Questions on a nanobody for N-formylglutamate amidohydrolase

The surface this nanobody covers lies on N-formylglutamate amidohydrolase from Cytophagales. At its centre is a helix with exposed hydrophobic side chains, flanked by the edge of a strand on one side and a helix bearing charged residues on the other. Every structure and binding change described here comes from a computational model judging predicted interfaces, and none is measured.

Target sequence: MSGRSILITCEHAGNELPENYKYLFKRGKEALESHRGWDPGAAILASYLGIELAAPVFLHPTSRLLVEVNRSLNHPHLFSEFTIDLEPSVKQFLLNKYYRPYRNAVTDWIKRETEDKKEVAHFSIHSFTPVWEGKKRPTDIGILFDPKRRLENKIALELTEKLRGLAPLLTIDLNEPYKGTDDGFTTTLRKKFGVKSYSGIEIEVNQKFFFNKELDSIKYLLSESLAGFVF

Starting nanobody: QVQLQESGGGLVQAGGSLRLSCAASGSVQSILFFGWYRQAPGKQRELVAHSFFGDLIDYADSVKGRFTISRDNAKNTVYLQMNSLKPEDTAVYYCNALVHVGGFFFLAYWGQGTQVTVSS

Computed backbone of the complex, before any changes:
């Protein structure tokens, strides 16, 4: 490998709906505006990192409730309660319009970089609700990765150590609140690209920082911590 | 191909005002983020002000109440009105933008900078 390319993505960047599908959500406004519809704060963090790291950014602005781009095609929650009962041909249209173009564009970008002898360090930016199923989640920032991939593991551990050093009062957890090896886009990408060519790390930020207006400290913390991976 | 062009820098006495402009040209579909950064000699580049999604505006603590960012989306232009200038505001001021260049893809662009010098 002759260098490293940084890639930023945000799969749940917005809660937009195409006009001709808004009727499916007439009673879904609360869901669309909640954590179920998107990842509040994540697009702001991803955009800031793109600027600060001079890294390309992919943002998916359509609500995950229309079709979930961060799930594989056989996942039972690929379609939400608002779209699961659509005719199969309509579901295929949604996949061909809002799912495949995003995943193919990101995959093709990574492919071009690896064919140019670059390793790709992919940081996928997410946020998670502070309370899930009645339980408060103590994680402030989760670093989600596959520990069996040596380069990815090294990057994730270095990032975690930097975060903990800069923000010793925050709870920085490995593979919490979710496992980096769970079904998701980074898991799909790891299967396509070799362990020395691609590292896929999801950064999960507690949404409390968005709602309590502390997101500025998080964006500065993330940009400082990731700056060491830019060549 | 996108280019950012700053203007409005110069020399001003402490307490004075300047207005910086930055125009984006080229293949611009939309601009998600416009920002102003500055770098004083011997210092790290720092964020001064930025505008996300048109309505989410943020300022560095050192300039709050004195500087105002605004944007004209029809002209793809961002402005920085700088009032009550102090010698410590002396820096090269850079504009930047995160630009929607097609599909789901966004790229960062930076201007070449404009010098602001505040004399005491």
């Amino acid at each position: 490998m002759s260098g490293r390319s940084i890639l930023i993505t945000c799969e749940h960047a917005g809660n937009e709906l195409p006009e001709n599908y808004k009727y499916l959500f007439k009673r879904g406004k609360e869901a669309l505006e909640s954590h179920r519809g998107w990842d509040p704060g994540a697009a702001i963090l991803a955009s800031y990192l793109g600027i600060e790291l001079a890294a390309p950014v992919f943002l998916h602005p359509t609500s995950r409730l229309l079709v979930e781009v961060n799930r594989s095609l056989n996942h039972p929650h690929l379609f939400s309660e608002f779209t699961i009962d659509l005719e199969p041909s309509v579901k295929q249209f949604l996949l061909n319009k809002y799912y495949r173009p995003y995943r193919n564009a990101v995959t093709d970008w990574i492919k071009r970089e690896t064919e140019d002898k670059k390793e790709v360090a992919h940081f996928s930016i997410h946020s998670f609700t502070p309370v899930w199923e009645g339980k408060k989640r103590p994680t402030d920032i989760g670093i989600l990765f596959d520990p069996k991939r040596r380069l990815e593991n090294k990057i994730a551990l270095e990032l975690t150590e930097k975060l903990r050093g800069l923000a010793p009062l925050l709870t920085i957890d490995l593979n919490e609140p979710y496992k980096g090896t769970d079904d998701g886009f980074t898991t799909t990408l790891r299967k396509k690209f070799g362990v020395k060519s691609y590292s896929g790390i999801e950064i999960e930020v507690n949404q409390k920082f968005f709602f309590n207006k502390e997101l500025d400290s998080i964006k500065y913390l993330l940009s400082e911590s990731l700056a060491g991976f830019v060549f | 191909q996108v280019q950012l062009q700053e203007s409005g820098g110069g020399l001003v006495q402490a307490g004075g005002s300047l207005r910086l402009s930055c125009a984006a040209s080229g293949s611009v579909q939309s601009i998600l983020f416009f920002g102003w950064y500055r770098q004083a000699p011997g210092k790290q580049r720092e964020l001064v002000a930025h505008s996300f999604f048109g309505d989410l505006i943020d300022y560095a603590d050192s300039v709050k109440g004195r500087f105002t960012i605004s944007r004209d989306n029809a002209k793809n232009t961002v402005y920085l009105q700088m009032n009550s200038l102090k010698p410590e505001d002396t820096a090269v001021y850079y504009c930047n933008a995160l630009v929607h260049v097609g599909g789901f893809f966004f790229l960062a662009y930076w201007g070449q900078g404009t010098q602001v010098t505040v004399s005491s």

Residues are numbered sequentially along each chain, not by an antibody scheme. At the start, the binder's CDR3 pairs with the target strand through backbone hydrogen bonds to Val57 and Leu59. Several binder side chains surround the target's Ile51 on the central helix, while CDR2 reaches the target's Ile44 and Lys219. Each design is made from the parent, the best design so far, and compared with it.

Design 1. Q: With L32M/A97R, would the binder hold the target more firmly? A: No, less firmly, by prediction, so the parent stays. Leu32 in CDR1 only grazes the target's Ser47 and Leu59, and Ala97 in CDR3 only grazes Ile51. Neither replacement finds a lasting contact. Elsewhere the binder gains packing on Ile44, Ser47 and Tyr48, but its Phe33 and Ala108 leave Ile51, and its His50 loses a hydrogen bond to Lys219. The harm may be indirect, through a shift in how the loops sit.

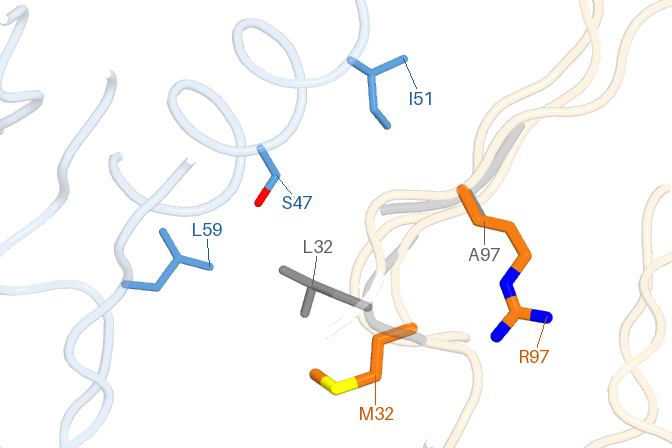
L32M/A97R near target Ser47, Ile51 and Leu59, with old side chains in gray, new ones in orange and target residues in blue. These views use one predicted model apiece and draw its polar contacts as dashes; the discussion ignores those that don't recur across predictions.

Design 2. Q: True or false: L98S/F105W would cost the binder some of its binding. A: True, and the predicted loss is large. In the parent's CDR3, Leu98 lies against the target's Ser47, Ile51 and Val57, bridging helix and strand, and Phe105 rests on Pro56, Phe58 and Trp109. The edited binder cannot be placed reliably, so there are no new contacts to read. Serine may leave a hydrophobic gap, or tryptophan may crowd its neighbours. Both edits are dropped.

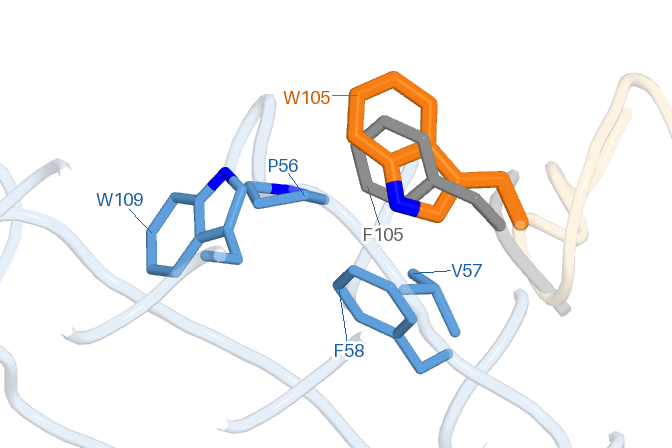
F105W with target Pro56, Val57, Phe58 and Trp109.

Design 3. Q: Is binding better after L56Y, or not? A: Better, yes, in the model, and this design becomes the parent. Leu56 in CDR2 touches the target's Ile44. Tyrosine keeps that contact and adds hydrogen bonds to Asp216 and Lys219. It seems to suit this border, offering a ring to the hydrophobic side and a hydroxyl to the charged side. The binder's Phe33 also gains contact with Ser47, and its His50 with Tyr48 and Lys219.

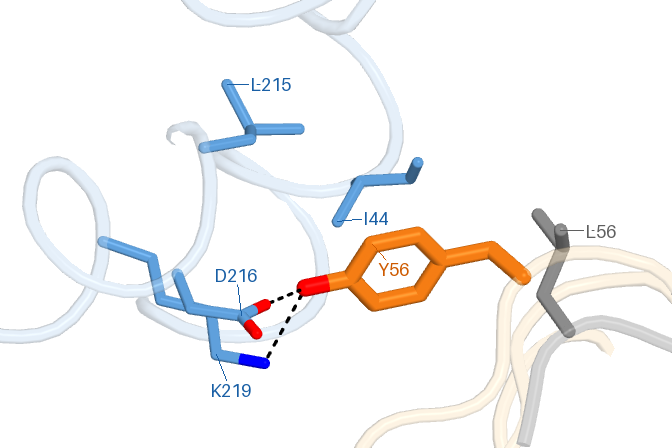
L56Y with target Ile44, Leu215, Asp216 and Lys219.

Design 4. Q: Would F52L/L98F give the binder a firmer hold? A: No, the computed hold is far weaker, and the parent stands. Phe52 in CDR2 covers the target's Ala43, Ile44 and Ser47, whereas leucine no longer reaches Ala43. At binder position 98, phenylalanine keeps leucine's partners and adds Gly50. Yet the binder's Phe33 and His50 come away from Tyr48, and its Tyr56 loses the hydrogen bond to Lys219. A bulkier residue at 98 may prop the surfaces apart, although the smaller one at 52 could equally be responsible.

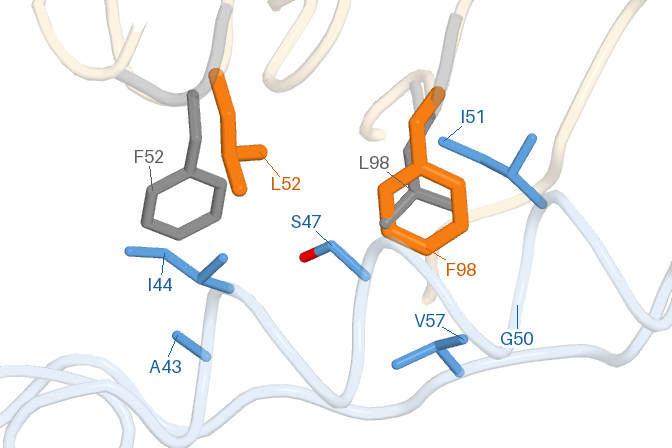
F52L/L98F with target Ala43, Ile44, Ser47, Gly50, Ile51 and Val57.

Design 5. Q: True or false: L98K would cost the binder some binding. A: True, much of the predicted binding is lost, and the edit is discarded. Where the binder's Leu98 nestles among the target's Ser47, Ile51 and Val57, lysine yields no dependable model of the complex. The likely reason is the cost of burying a charge in a mostly hydrophobic site. Because this edit comes alone, the loss can be traced to position 98.

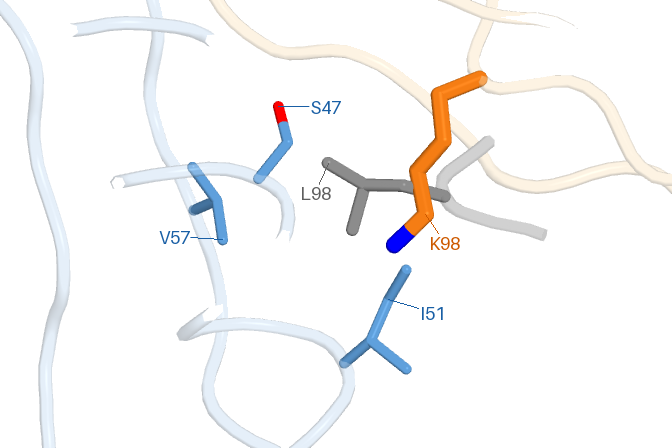
L98K with target Ser47, Ile51 and Val57.

Design 6. Q: Is binding better after D58Y/N96H, or not? A: It is predicted to be far worse, so neither edit is kept. Asp58 in CDR2 sits against the target's like-charged Asp216, but forms a salt bridge with Lys219 and a hydrogen bond with Tyr220. Tyrosine engages only Tyr220, and the binder's His50 stops packing against Lys219. In CDR3, His96 touches the target's Ile51 just as asparagine does. The salt bridge may be worth more than relief from the repulsion, though a cost from histidine cannot be excluded.

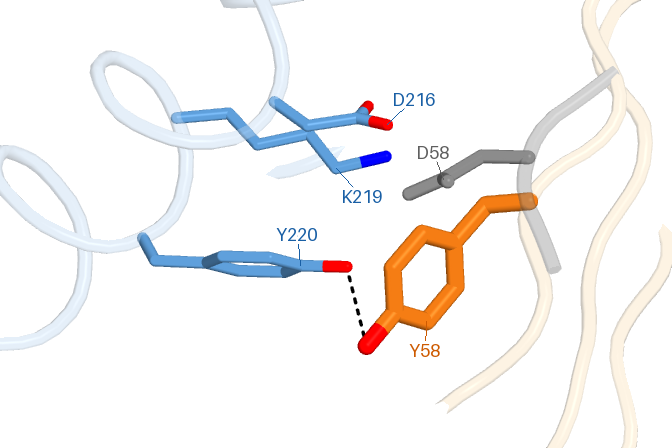
D58Y with target Asp216, Lys219 and Tyr220.

Design 7. Q: Carrying F52R/F104V, would the binder hold on more firmly? A: No, far less firmly in the model, and the parent remains. The binder's Phe52 covers Ala43, Ile44 and Ser47. Its Phe104 makes a backbone hydrogen bond to Leu59 and spreads over that residue, His60, Pro61, Pro101 and Tyr102. No trustworthy arrangement emerges after the edits. Putting a charge on the first patch and shrinking the cover of the second are both plausible causes.

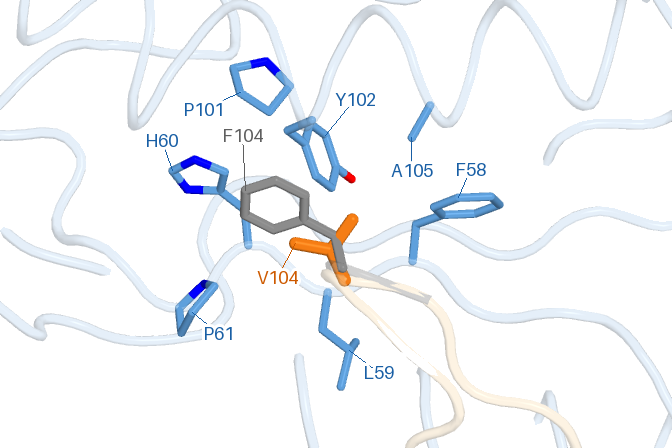
F104V with target residues including Leu59, His60, Pro61, Pro101 and Tyr102.

Design 8. Q: True or false: I57T/F106Y would weaken binding. A: False; predicted binding is retained, but without a gain the parent stays. Binder position 57 has no stable contact as either isoleucine or threonine. At 106 in CDR3, tyrosine keeps phenylalanine's backbone hydrogen bond to the target's Val57 and its packing against Val57 and Leu59. The added hydroxyl finds no evident partner.

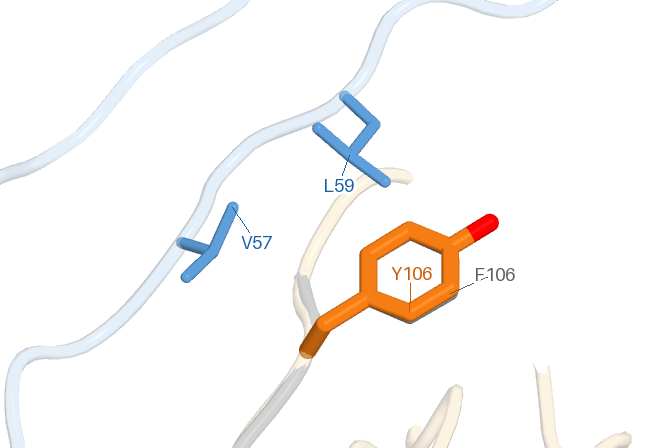
F106Y with target Val57 and Leu59.

Design 9. Q: Is binding better after F33L/F105L, or not? A: Better, yes, as computed, and both edits join Tyr56 in the new parent. At 33 in CDR1, leucine keeps the target's Ser47 and Tyr48 but gives up Ile51. At 105, leucine keeps Pro56 and Phe58 but gives up Trp109. The binder's Leu98 gains Gly50, while its Phe104 and Phe106 lose packing on Leu59 and Val57 respectively. These contacts, mostly losses, do not explain the improvement. Smaller side chains may settle more easily, but neither edit can be credited alone.

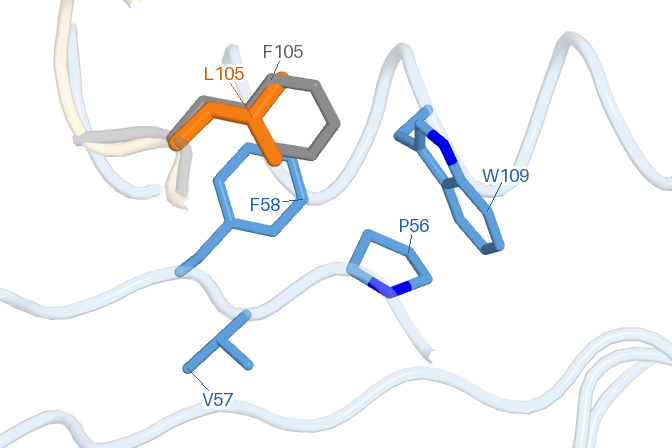
F105L with target Pro56, Val57, Phe58 and Trp109.

Design 10. Q: Would the binder grip more firmly with F106Y/A108V? A: No, the modelled grip is about as firm as before, and the parent is unchanged. Tyr106 adds packing on the target's Val57 to phenylalanine's contacts, and Val108 reaches Ala54 as well as alanine's partner, Ile51. Meanwhile the binder's Leu33, Leu98 and Leu105 lose touch with Tyr48, Gly50 and Pro56 respectively. The gains and losses may simply cancel.

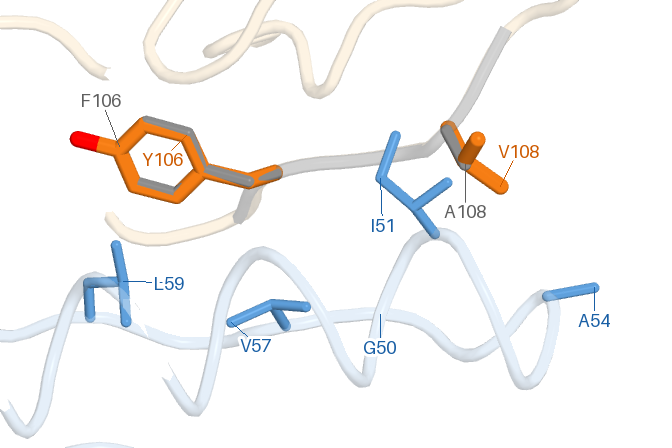
F106Y/A108V with target Gly50, Ile51, Ala54, Val57 and Leu59.

Design 11. Q: True or false: D55I would cost the binder some of its hold. A: False; the expected hold is much the same, and the edit is not carried forward. Neither aspartate nor isoleucine at this CDR2 position keeps contact with the target, which probably explains why so sharp a change in chemistry matters so little.

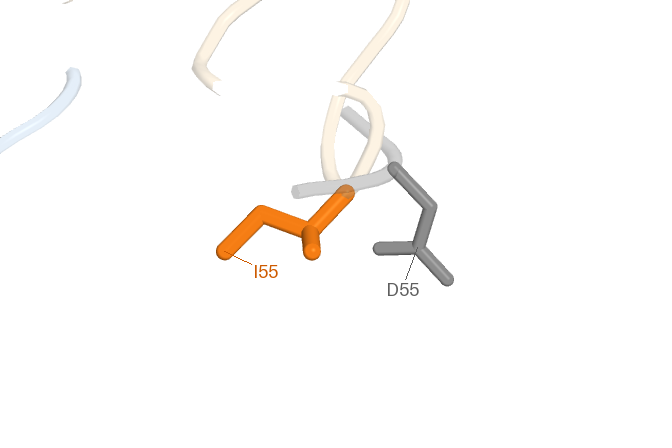
D55I, with no target residue near enough to draw.

Design 12. Q: Is binding better after I57T alone, or not? A: Not better; it is essentially unchanged in the prediction, and the parent stays. Although position 57 lies between the binder's Tyr56 and Asp58, neither side chain tried there engages the target steadily. The framework's Trp110 loses contact with the target's Ile51 at no apparent cost.

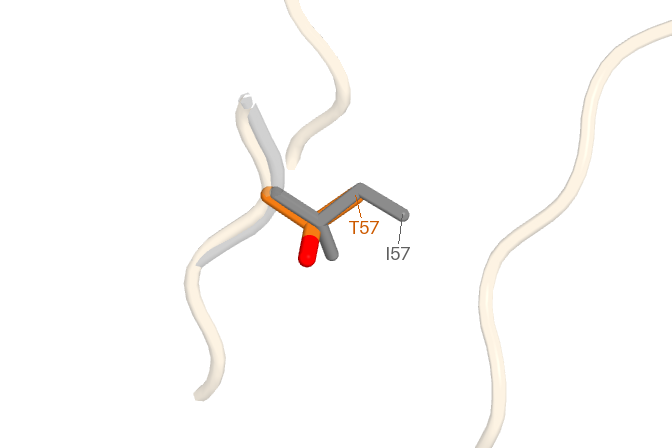
I57T, with no target residue close enough to show.

Design 13. Q: With L32V, would the binder hold the target more firmly? A: No, about as firmly as before, by prediction, so Leu32 remains. Both side chains merely brush the target's Ser47 and Leu59. Shortening such a peripheral residue seems to leave the interface undisturbed.

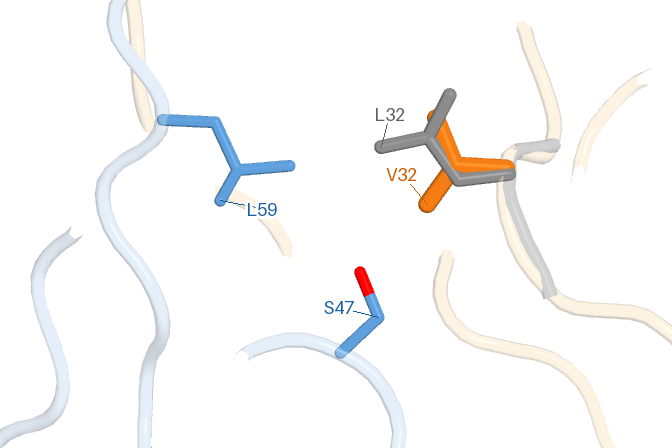
L32V with target Ser47 and Leu59.

Design 14. Q: True or false: F106Y by itself would cost some binding. A: False; computed binding is retained, and so is the parent. Tyrosine preserves the backbone hydrogen bond to the target's Val57 and the contact with Leu59, and adds packing on Val57. Either ring appears adequate, perhaps because what matters is the backbone pairing and aromatic surface they share.

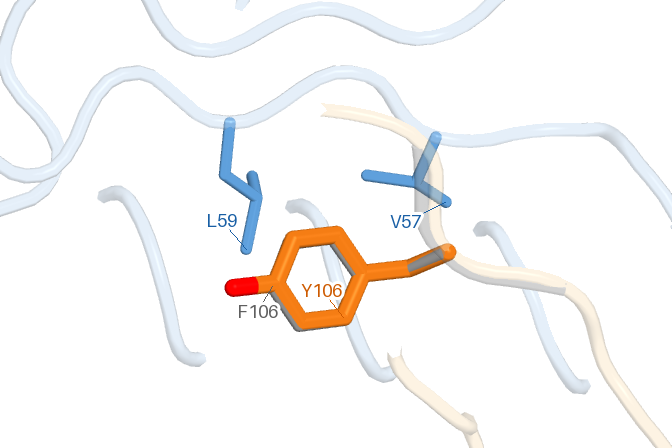
F106Y beside target Val57 and Leu59.

Design 15. Q: Is binding better after L33N/D58L, or not? A: It is worse in the model, and the edits are dropped. The binder's Leu33 rests on Ser47 and Tyr48, whereas asparagine hydrogen bonds to Ser47 and touches Ile51. At binder position 58, leucine lies against Asp216 and Lys219 but lacks aspartate's salt bridge and its hydrogen bond to Tyr220. The target's Lys219 also loses packing from His50 and its hydrogen bond from Tyr56. As in design 6, a weakened network around this lysine is a plausible cause, but the second edit again prevents certainty.

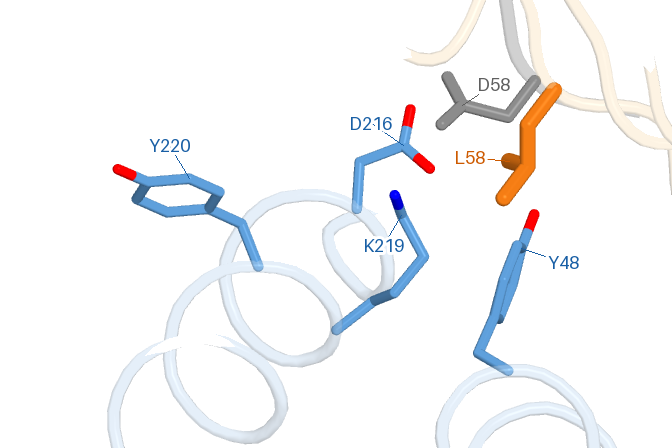
D58L with target Tyr48, Asp216, Lys219 and Tyr220.

The best overall is design 9, which carries F33L/L56Y/F105L. It is predicted to bind far better than the starting nanobody, and its interface is modelled with confidence.

Final nanobody: QVQLQESGGGLVQAGGSLRLSCAASGSVQSILLFGWYRQAPGKQRELVAHSFFGDYIDYADSVKGRFTISRDNAKNTVYLQMNSLKPEDTAVYYCNALVHVGGFLFLAYWGQGTQVTVSS

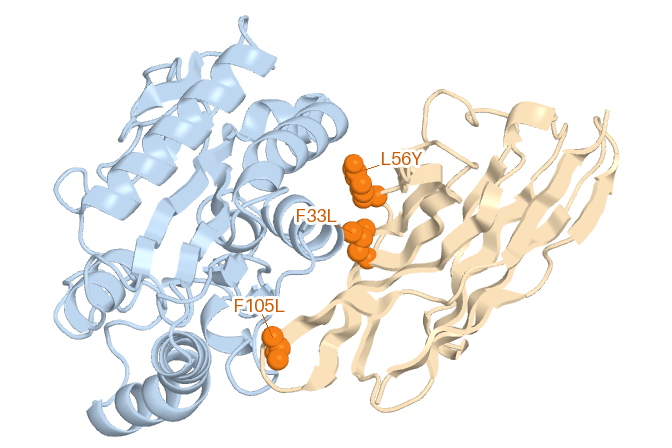
The whole final complex, with the target in pale blue, the binder in pale orange and side chains that differ from the start as orange spheres.

So what does this target want from a binder? On its central helix, the predictions favor hydrophobic side chains of fitting size: the binder's Leu98 against Ile51 and the neighbouring strand, and its Phe52 over Ala43 and Ile44. Along the strand, they favor backbone pairing from CDR3, with phenylalanine at 104 and either phenylalanine or tyrosine at 106. Leucines at binder positions 33 and 105 are preferred to phenylalanines, at least as a pair. Around the target's Lys219, they favor polar partners: the binder's His50, Tyr56 and Asp58.

The predictions argue most directly against lysine at binder position 98. From paired edits only, they also discourage serine or phenylalanine there, removing the rings at 52 and 104, and giving up the negative charge at 58. The edits tried at binder positions 32, 55 and 57, on or beyond the rim of the interface, bring no predicted gain.